Q: The target is a bacterial DNA binding HTH domain-containing protein: MQLRDQLERLIEDLVARGVRYEEALGEFEKRFIAHVLTRAGGNLGKAAELLGMHRNTLSRKIAEHRLRRP

The starting antibody Fv, numbered sequentially along each chain, is: VH: EVQLVESGGGLVQPGGSLRLSCAASGFTISDFFIHWVRQAPGKGLEWVASIWSDVEIESYADSVKGRFTISADTSKNTAYLQMNSLRAEDTAVYYCARTEISDSPGGPYFDYWGQGTLVTVSS VL: DIQMTQSPSSLSASVGDRVTITCRASQSISSYLAWYQQKPGKAPKLLIYSASSLQSGVPSRFSGSRSGTDFTLTISSLQPEDFATYYCQQRFEVPFTFGQGTKVEIK

A model of the two together, with the target as the first chain:
């Protein structure tokens, strides 16, 4: 199955179930960041590069999603 | 005091299975990457697998993919390594270790290790 | 995968000697390199992290440095308790690879 088709099915299901927009985006962002962090070995600089965002932005999103201990 | 204690090693025949345990104390395992690293007799260190249990993300070395499964039970603060289809080359001392999920210079390194448990795969 | 080439494989030295161990990465890993000490029958112990930072409780005779993809562990004055095997490890990306080890023996 093509990646586009998988995404389409996911979006249709989320809309049909009435998942709130911010909740869906938040979970997607959290999961995406976690997978990239794991691939980067916990290396924030490498993860930021792979995500195409500034290190400070990534650090803030990690805290927002509670992906490291407080 | 941070501590990791491995158990479950032993003698097993090729094709057999074992489950190793890594009991953690002094920290919550869901806040860290937990790793298994092995060392064959007289040889160097080889990373085997890692888990970030809070988000259920696992990583494996190519040499063990499809045969080994890393898992965690956060209620017991314990990580596991299920080893199936064991081969003679899997004979090693198996260590568990942790790393922080952090941008701190000290955090992404294996700062605490257990004492290891010996797995011997021999007919 | 990132290959870590460690040299020498072994060395013999006397108490008081300056000892240098080198590790080369097959690609840039920035400063995401650690050094571990392992004594027979024991788990590895972290000595140096981030290429040059000394882990808490590690004697100041240990130091690390980086030049590009070349990393060096130095023991300025070897002590009896320093006879061990030393490993480098990159933590830049999965899979986390170790050097082959350097055994430091009594001359």
């Amino acid at each position: 199955m093509q990646l586009r088709d998988q995404l389409e099915r996911l979006i249709e299901d989320l809309v049909a179930r009435g998942v709130r927009y911010e909740e869906a985006l938040g979970e997607f962002e959290k999961r995406f960041i976690a997978h990239v962090l794991t691939r980067a070995g916990g290396n924030l600089g490498k993860a930021a590069e792979l995500l195409g965002m500034h290190r400070n932005t990534l650090s803030r999103k990690i805290a927002e999603h509670r992906l490291r201990r407080p | 005091e941070v501590q990791l204690v491995e158990s479950g090693g032993g003698l097993v025949q090729p094709g057999g299975s074992l489950r190793l345990s890594c009991a953690a104390s002094g920290f919550t395992i869901s806040d860290f990457f937990i790793h298994w690293v092995r060392q064959a007799p007289g040889k160097g260190l080889e990373w085997v697998a890692s888990i970030w249990s809070d988000v259920e993300i696992e990583s494996y070395a190519d040499s063990v993919k499809g045969r080994f499964t890393i898992s965690a039970d956060t209620s017991k603060n314990t990580a596991y390594l299920q080893m199936n289809s064991l081969r003679a080359e899997d004979t090693a001392v198996y260590y568990c270790a942790r790393t922080e999920i952090s941008d701190s210079p000290g955090g992404p390194y294996f700062d605490y290790w257990g004492q290891g448990t010996l797995v011997t795969v021999s007919s | 995968d990132i290959q870590m080439t460690q040299s020498p494989s072994s060395l013999s030295a006397s108490v008081g000697d300056r000892v240098t161990i080198t590790c080369r990465a097959s690609q840039s890993i920035s400063s995401y390199l650690a050094w571990y000490q392992q004594k027979p029958g024991k788990a590895p112990k972290l000595l140096i992290y981030s290429a040059s930072s000394l882990q808490s409780g590690v004697p100041s005779r240990f130091s690390g440095s980086r030049s590009g993809t070349d990393f060096t562990l130095t023991i300025s004055s070897l002590q009896p308790e320093d006879f061990a095997t030393y490993y480098c490890q990159q933590r830049f990306e999965v899979p986390f690879t170790f050097g082959q080890g350097t055994k430091v023996e009594i001359k």

Every structure here is computed, and every binding outcome is inferred from those structures rather than measured.

The first trial changes heavy phenylalanine 33 to leucine and heavy glutamate 100 to serine. What happens?

A: The pair is predicted to impair binding. Heavy Phe33, in CDR-H1, rests against target Thr38 and Gly42, while heavy Glu100, in CDR-H3, has no consistent partner. The variant cannot be placed reliably, and neither substitution can be blamed alone.

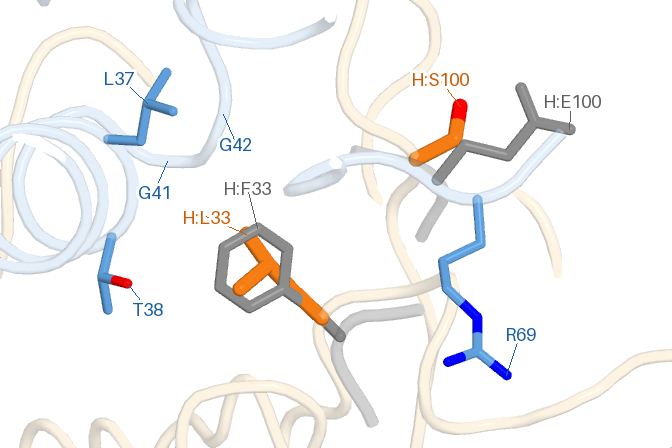
Heavy phenylalanine 33 to leucine and glutamate 100 to serine near target Thr38, Gly42 and Arg69, with old side chains gray, new ones orange and target residues blue. Throughout, dashed lines are the polar contacts of just the one model drawn; the text follows the consensus of the predictions, so the two can differ.

Q: What about heavy serine 102 to aspartate?

A: The modelled interaction gets weaker. This CDR-H3 serine only grazes target Gly42, and the aspartate variant's position is too uncertain to show why.

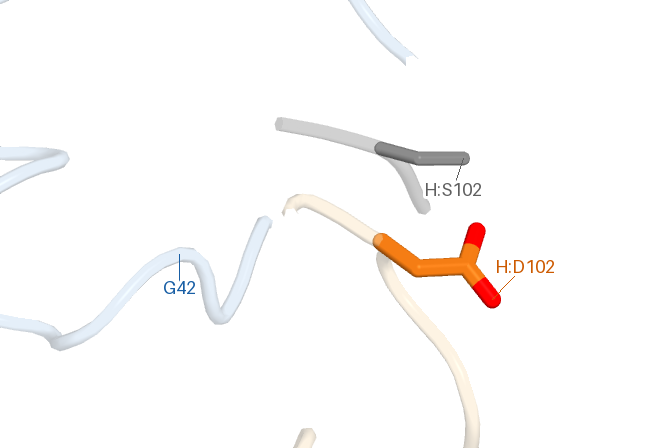
Heavy serine 102 to aspartate beside target Gly42.

Q: And light arginine 91 to glycine?

A: That is predicted to be very damaging. Light Arg91, in CDR-L3, hydrogen-bonds to the backbone of target Gly41. Glycine has no side chain to offer, so an anchor is probably lost, though no dependable complex emerges.

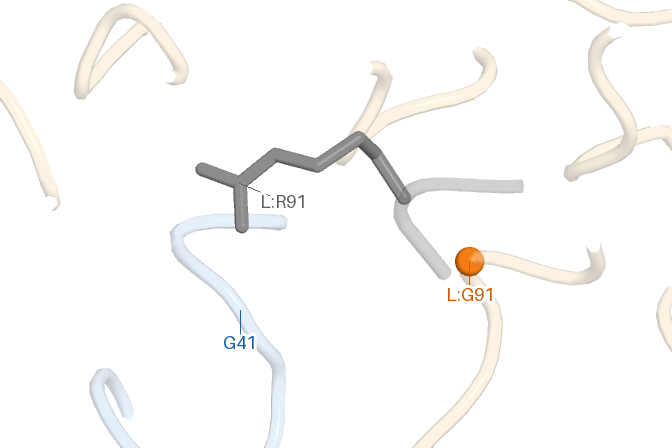
Light arginine 91 to glycine beside target Gly41.

Q: How do heavy isoleucine 101 to glutamate and light tyrosine 32 to serine fare together?

A: They are predicted to impair binding severely. Heavy Ile101 brushes target Leu67 and Arg68, and light Tyr32, in CDR-L1, lies against target Asn43. The variant's placement is uncertain, and either the added charge or the missing ring could be responsible.

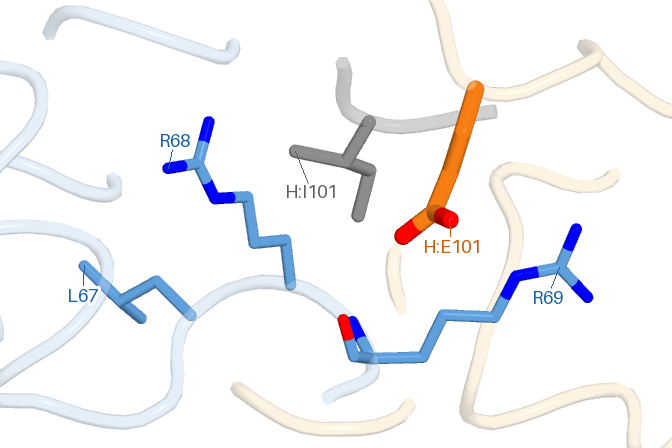
Heavy isoleucine 101 to glutamate, laid onto the earlier design's pose near target Leu67, Arg68 and Arg69.

Q: Suppose the only substitution is heavy isoleucine 101 to arginine?

A: Predicted binding weakens, again without a trustworthy pose. A positive charge replaces a hydrophobic group near target Leu67 and the positive Arg68, which may be a poor match for both.

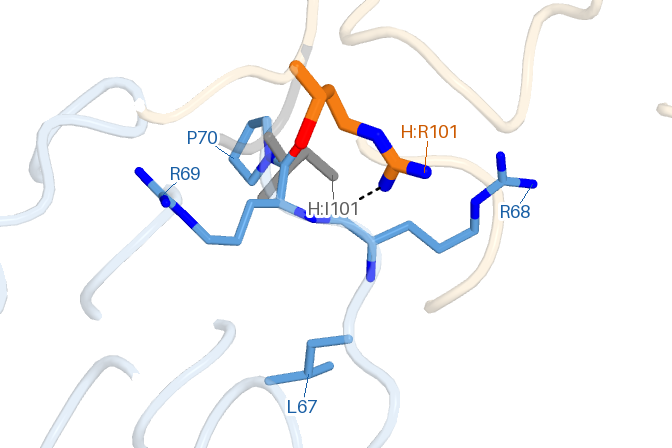
Heavy isoleucine 101 to arginine near target Leu67, Arg68 and Arg69.

Q: What does heavy isoleucine 57 to valine do?

A: It is predicted to be damaging. Heavy Ile57, in CDR-H2, covers target Ala34, His35 and Thr38 on a helix. Valine is one carbon smaller and may fall short, but its contacts cannot be assigned with confidence.

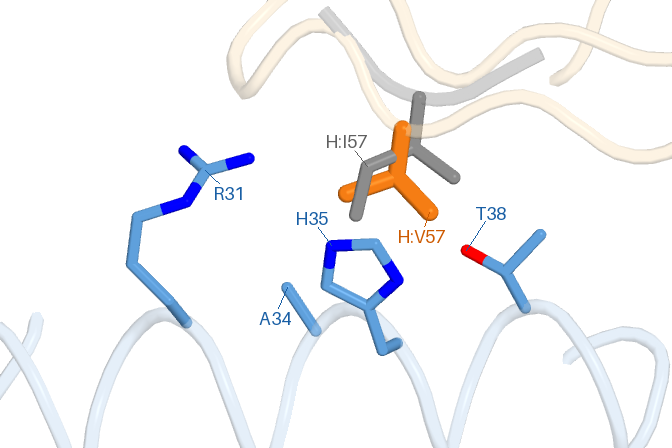
Heavy isoleucine 57 to valine near target Ala34, His35 and Thr38.

Q: And heavy phenylalanine 33 to histidine?

A: The modelled interaction weakens, and no clear binding geometry emerges. Histidine is smaller and more polar, so it may cover target Thr38 and Gly42 less well than a six-membered ring.

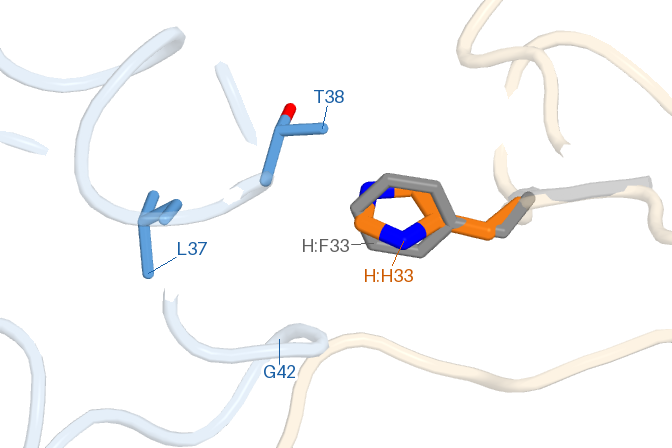
Heavy phenylalanine 33 to histidine near target Leu37, Thr38 and Gly42.

Q: What comes of heavy serine 102 to glutamate?

A: It is predicted to be tolerated, with no real gain, so the starting design remains the incumbent. Where serine skims target Gly42, glutamate forms backbone-to-backbone hydrogen bonds with target Gly42 and Leu44. These do not involve its side chain, and they leave unexplained why it fares better than aspartate.

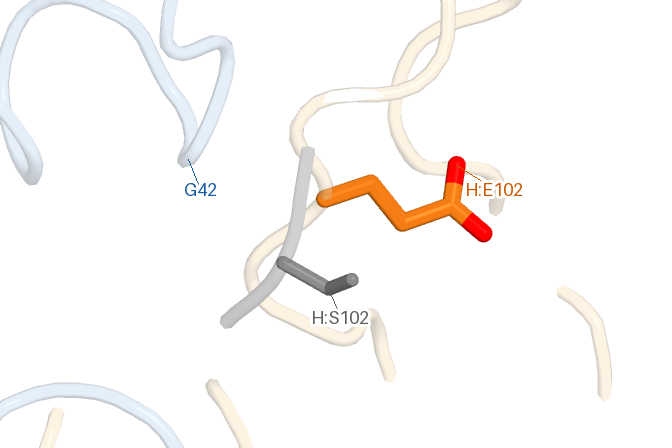
Heavy serine 102 to glutamate beside target Gly42.

Q: How about light valine 94 to leucine?

A: Predicted binding is about the same, and the incumbent stays. In CDR-L3, valine's backbone hydrogen bond to the backbone of target Arg39 gives way to faint contact between leucine and target Thr38 and Arg39.

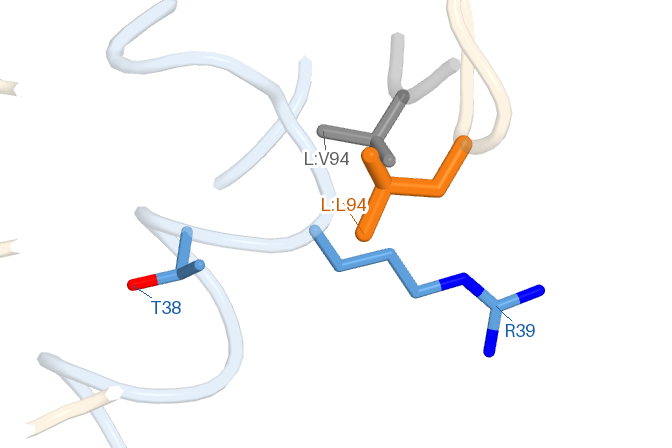
Light valine 94 to leucine near target Thr38 and Arg39.

Q: What happens with heavy aspartate 31 to valine plus heavy isoleucine 101 to leucine?

A: The pair is predicted to improve binding and becomes the incumbent. Heavy Val31, in CDR-H1, meets target Arg69 as aspartate does. Whereas isoleucine only skirts target Leu67 and Arg68, heavy Leu101 nestles among target Leu37, Gly42, Leu44, Ile62 and Arg68. Heavy Pro108 also gains contact with target Gly41. Leucine branches farther from the backbone, which may help it enter this largely hydrophobic pocket, but this trial cannot divide the credit.

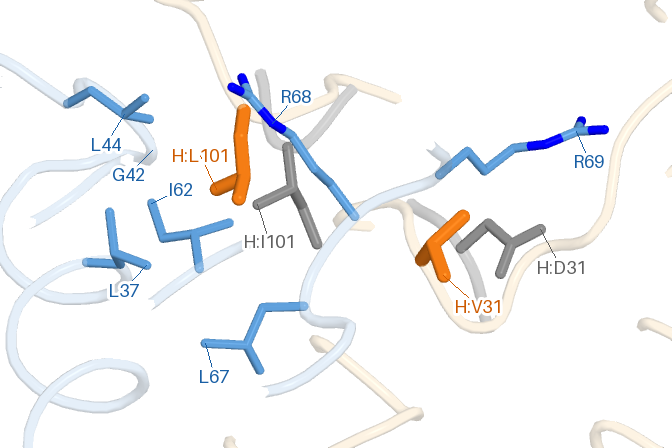
Heavy aspartate 31 to valine and isoleucine 101 to leucine, with target Leu37, Leu44, Ile62, Arg68 and Arg69.

Q: What does light valine 94 to leucine do on this incumbent?

A: Here it is predicted to be advantageous, and it is carried forward. Both side chains make only glancing contact with target Thr38 and Arg39, so the contacts do not explain the gain. A substitution's effect can depend on the rest of the design.

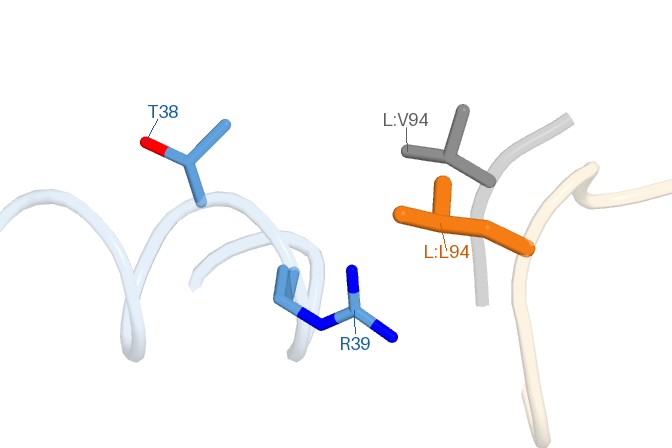
Light valine 94 to leucine beside target Thr38 and Arg39.

Q: And heavy valine 31 to leucine?

A: The modelled interaction gets weaker. Either residue touches target Arg69. With leucine, light Tyr32 gains contact with target Lys46, but heavy Gly107 loses its backbone hydrogen bond to target Asn43. The larger side chain may shift how the antibody sits.

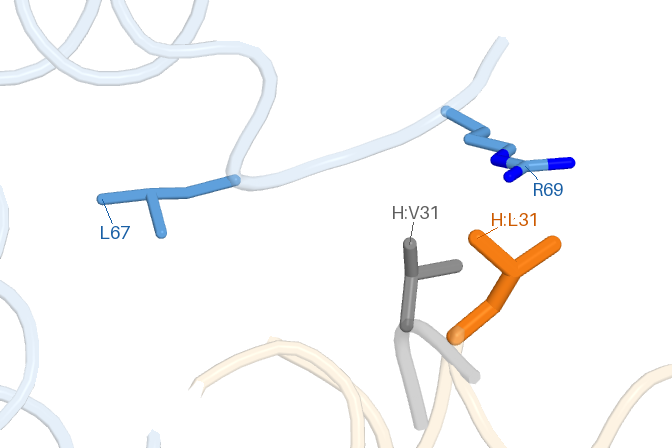
Heavy valine 31 to leucine near target Leu67 and Arg69.

Q: What about heavy serine 59 to glycine with heavy aspartate 103 to glutamate?

A: Together they are predicted to be highly damaging. Heavy position 59, in CDR-H2, loses its slight contact with target Thr38. Heavy position 103 stays against target Leu44 but trades a backbone hydrogen bond with target Arg55 for a hydrogen bond to target Ser59 and a salt bridge with target Arg68. Again light Tyr32 reaches target Lys46 while heavy Gly107 releases target Asn43. Neither substitution is isolated, but a new salt bridge does not guarantee a better design.

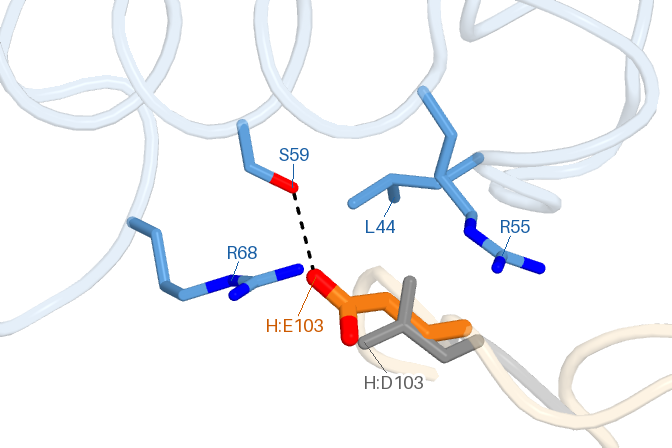
Heavy aspartate 103 to glutamate among target Leu44, Arg55, Ser59 and Arg68.

Q: How does heavy proline 105 to glycine fare?

A: Predicted binding falls sharply. Proline has only marginal contact with target Asn43, and glycine has no persistent contact. So small a difference hardly explains the loss; more likely, the rigid proline holds CDR-H3 in shape and flexible glycine does not.

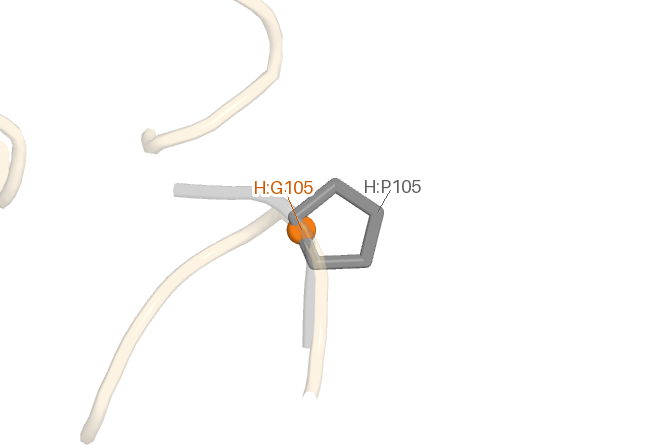
Heavy proline 105 to glycine, with no target residue close enough to draw.

Q: And heavy tryptophan 52 to phenylalanine?

A: The modelled interaction gets much stronger, making this the incumbent. Both rings, in CDR-H2, lie against target Ala34, Leu37 and Leu67. With phenylalanine, heavy Val31 also reaches target Leu67 and Arg68, suggesting that the smaller ring allows a closer fit. The gain comes despite heavy Arg98 nearing the similarly charged target Arg69.

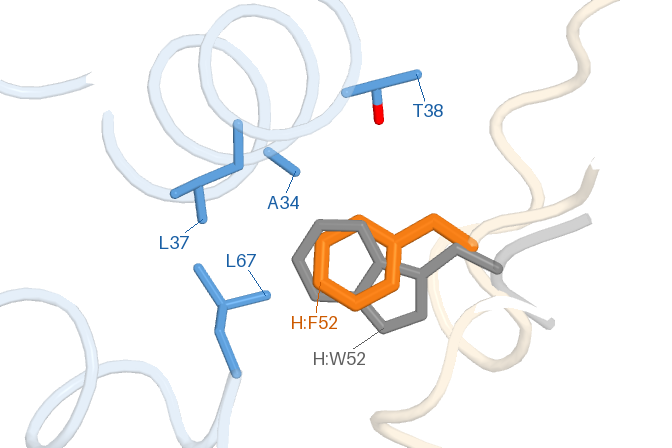
Heavy tryptophan 52 to phenylalanine against target Ala34, Leu37 and Leu67.

Q: What of heavy phenylalanine 33 to tyrosine with light phenylalanine 96 to tryptophan?

A: The pair is predicted to be tolerated, without displacing the incumbent. Heavy Tyr33 gives up contact with target Gly42 but adds hydrogen bonds to target Thr38, including its backbone. Light Trp96, in CDR-L3, meets target Gly41 as phenylalanine does, and light Phe92 gains contact with target Lys46. However, heavy Phe52 parts from target Leu37, and heavy Val55 from target Ala34, so gains and losses may cancel.

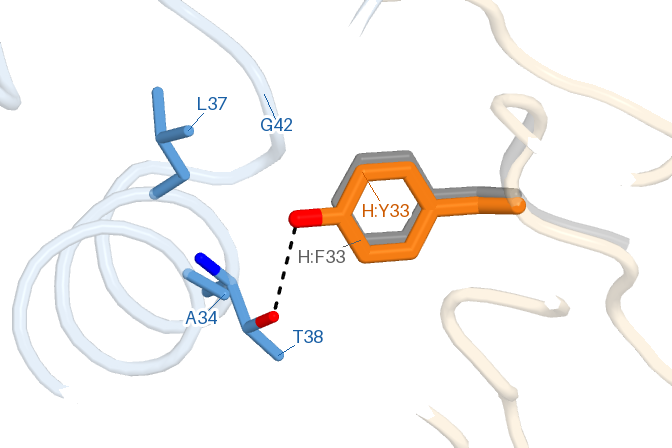
Heavy phenylalanine 33 to tyrosine near target Leu37, Thr38 and Gly42.

Q: What follows from heavy glutamate 100 to aspartate and heavy leucine 101 to isoleucine?

A: They are predicted to impair binding greatly. In the incumbent, heavy Glu100 forms a salt bridge with target Arg69; the shorter aspartate only grazes that residue and target Gly42. Heavy Ile101 retains target Leu37 and Arg68 but loses Gly42, Leu44, Ile62 and the backbone hydrogen bond with Arg68. Heavy Gly107 also loses its bond to target Asn43. New contacts from heavy Phe33 to target Leu37 and heavy Pro108 to target Asn43 apparently cannot compensate. Either substitution, or both, could be responsible.

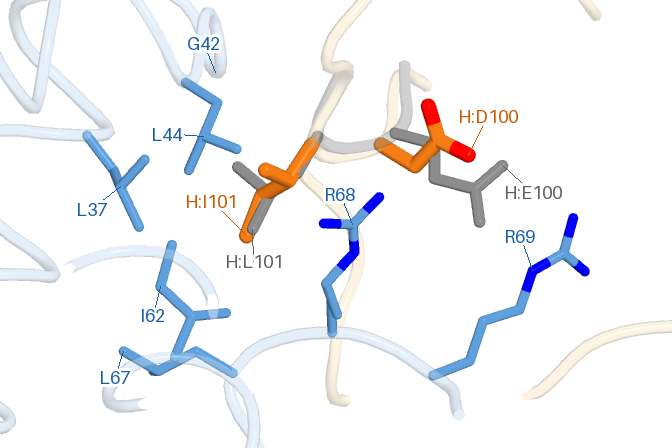
Heavy glutamate 100 to aspartate and leucine 101 to isoleucine, with target Leu37, Leu44, Ile62, Arg68 and Arg69.

Q: And heavy valine 31 to aspartate?

A: The modelled interaction becomes far weaker. Valine spans target Leu67, Arg68 and Arg69, whereas aspartate keeps only Arg69. Heavy Phe32, Arg98 and Glu100 all lose touch with that arginine, breaking the Glu100 salt bridge, although heavy Asp54 gains one with target Lys30 and heavy Pro108 meets target Asn43. This isolates valine's contribution in this design. Despite the nearby positive charges, the site seems to prefer a compact nonpolar group.

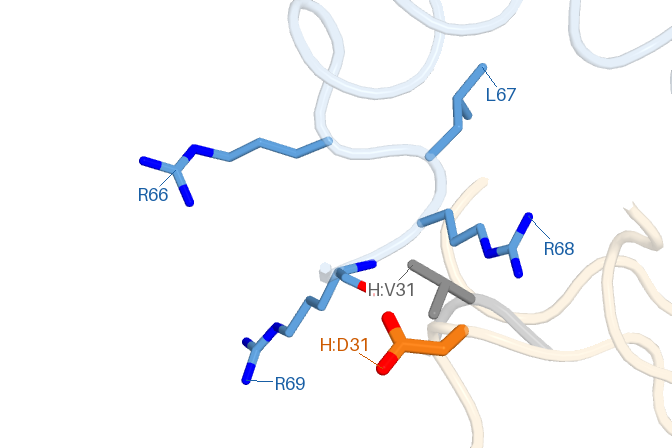
Heavy valine 31 to aspartate near target Leu67, Arg68 and Arg69.

Q: Which design is best overall?

A: The one combining heavy aspartate 31 to valine, heavy tryptophan 52 to phenylalanine, heavy isoleucine 101 to leucine and light valine 94 to leucine. It is predicted to bind far better than the start, with a confidently modelled interface.

Its sequence is: VH: EVQLVESGGGLVQPGGSLRLSCAASGFTISVFFIHWVRQAPGKGLEWVASIFSDVEIESYADSVKGRFTISADTSKNTAYLQMNSLRAEDTAVYYCARTELSDSPGGPYFDYWGQGTLVTVSS VL: DIQMTQSPSSLSASVGDRVTITCRASQSISSYLAWYQQKPGKAPKLLIYSASSLQSGVPSRFSGSRSGTDFTLTISSLQPEDFATYYCQQRFELPFTFGQGTKVEIK

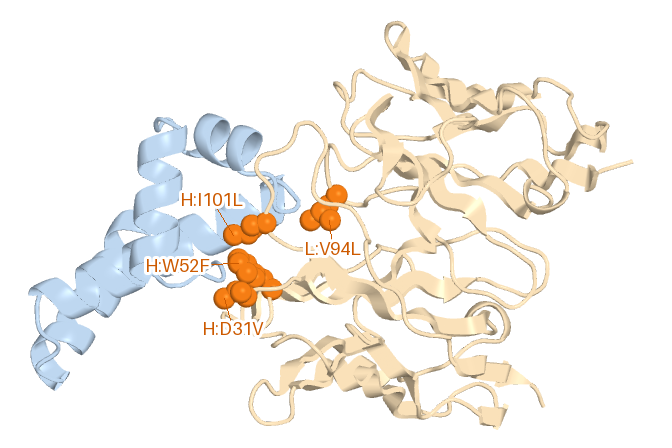
The whole final complex, with the target pale blue, the binder pale orange and side chains that differ from the start as orange spheres.

Q: What does this target want from a binder?

A: The predictions favor nonpolar side chains of well-matched size. Heavy Phe52, Ile57 and a six-membered ring at heavy 33 cover the target helix from Ala34 to Thr38. Heavy Val31 suits the target loop from Leu67 to Arg69, and heavy Leu101 fills the pocket between target Leu37, Leu44 and Ile62, though it is never tested alone. Leucine at light 94 helps in one setting, for unclear reasons.

They also favor keeping the polar links from light Arg91 to target Gly41, heavy Gly107 to target Asn43 and heavy Glu100 to target Arg69, along with a rigid proline at heavy 105.

Among the heavy positions, they disfavor aspartate or leucine at 31, histidine at 33, bulky tryptophan at 52, the shorter valine at 57, arginine at 101 and aspartate at 102. Although the target presents several arginines, the predictions favor close fit over simply adding negative charge.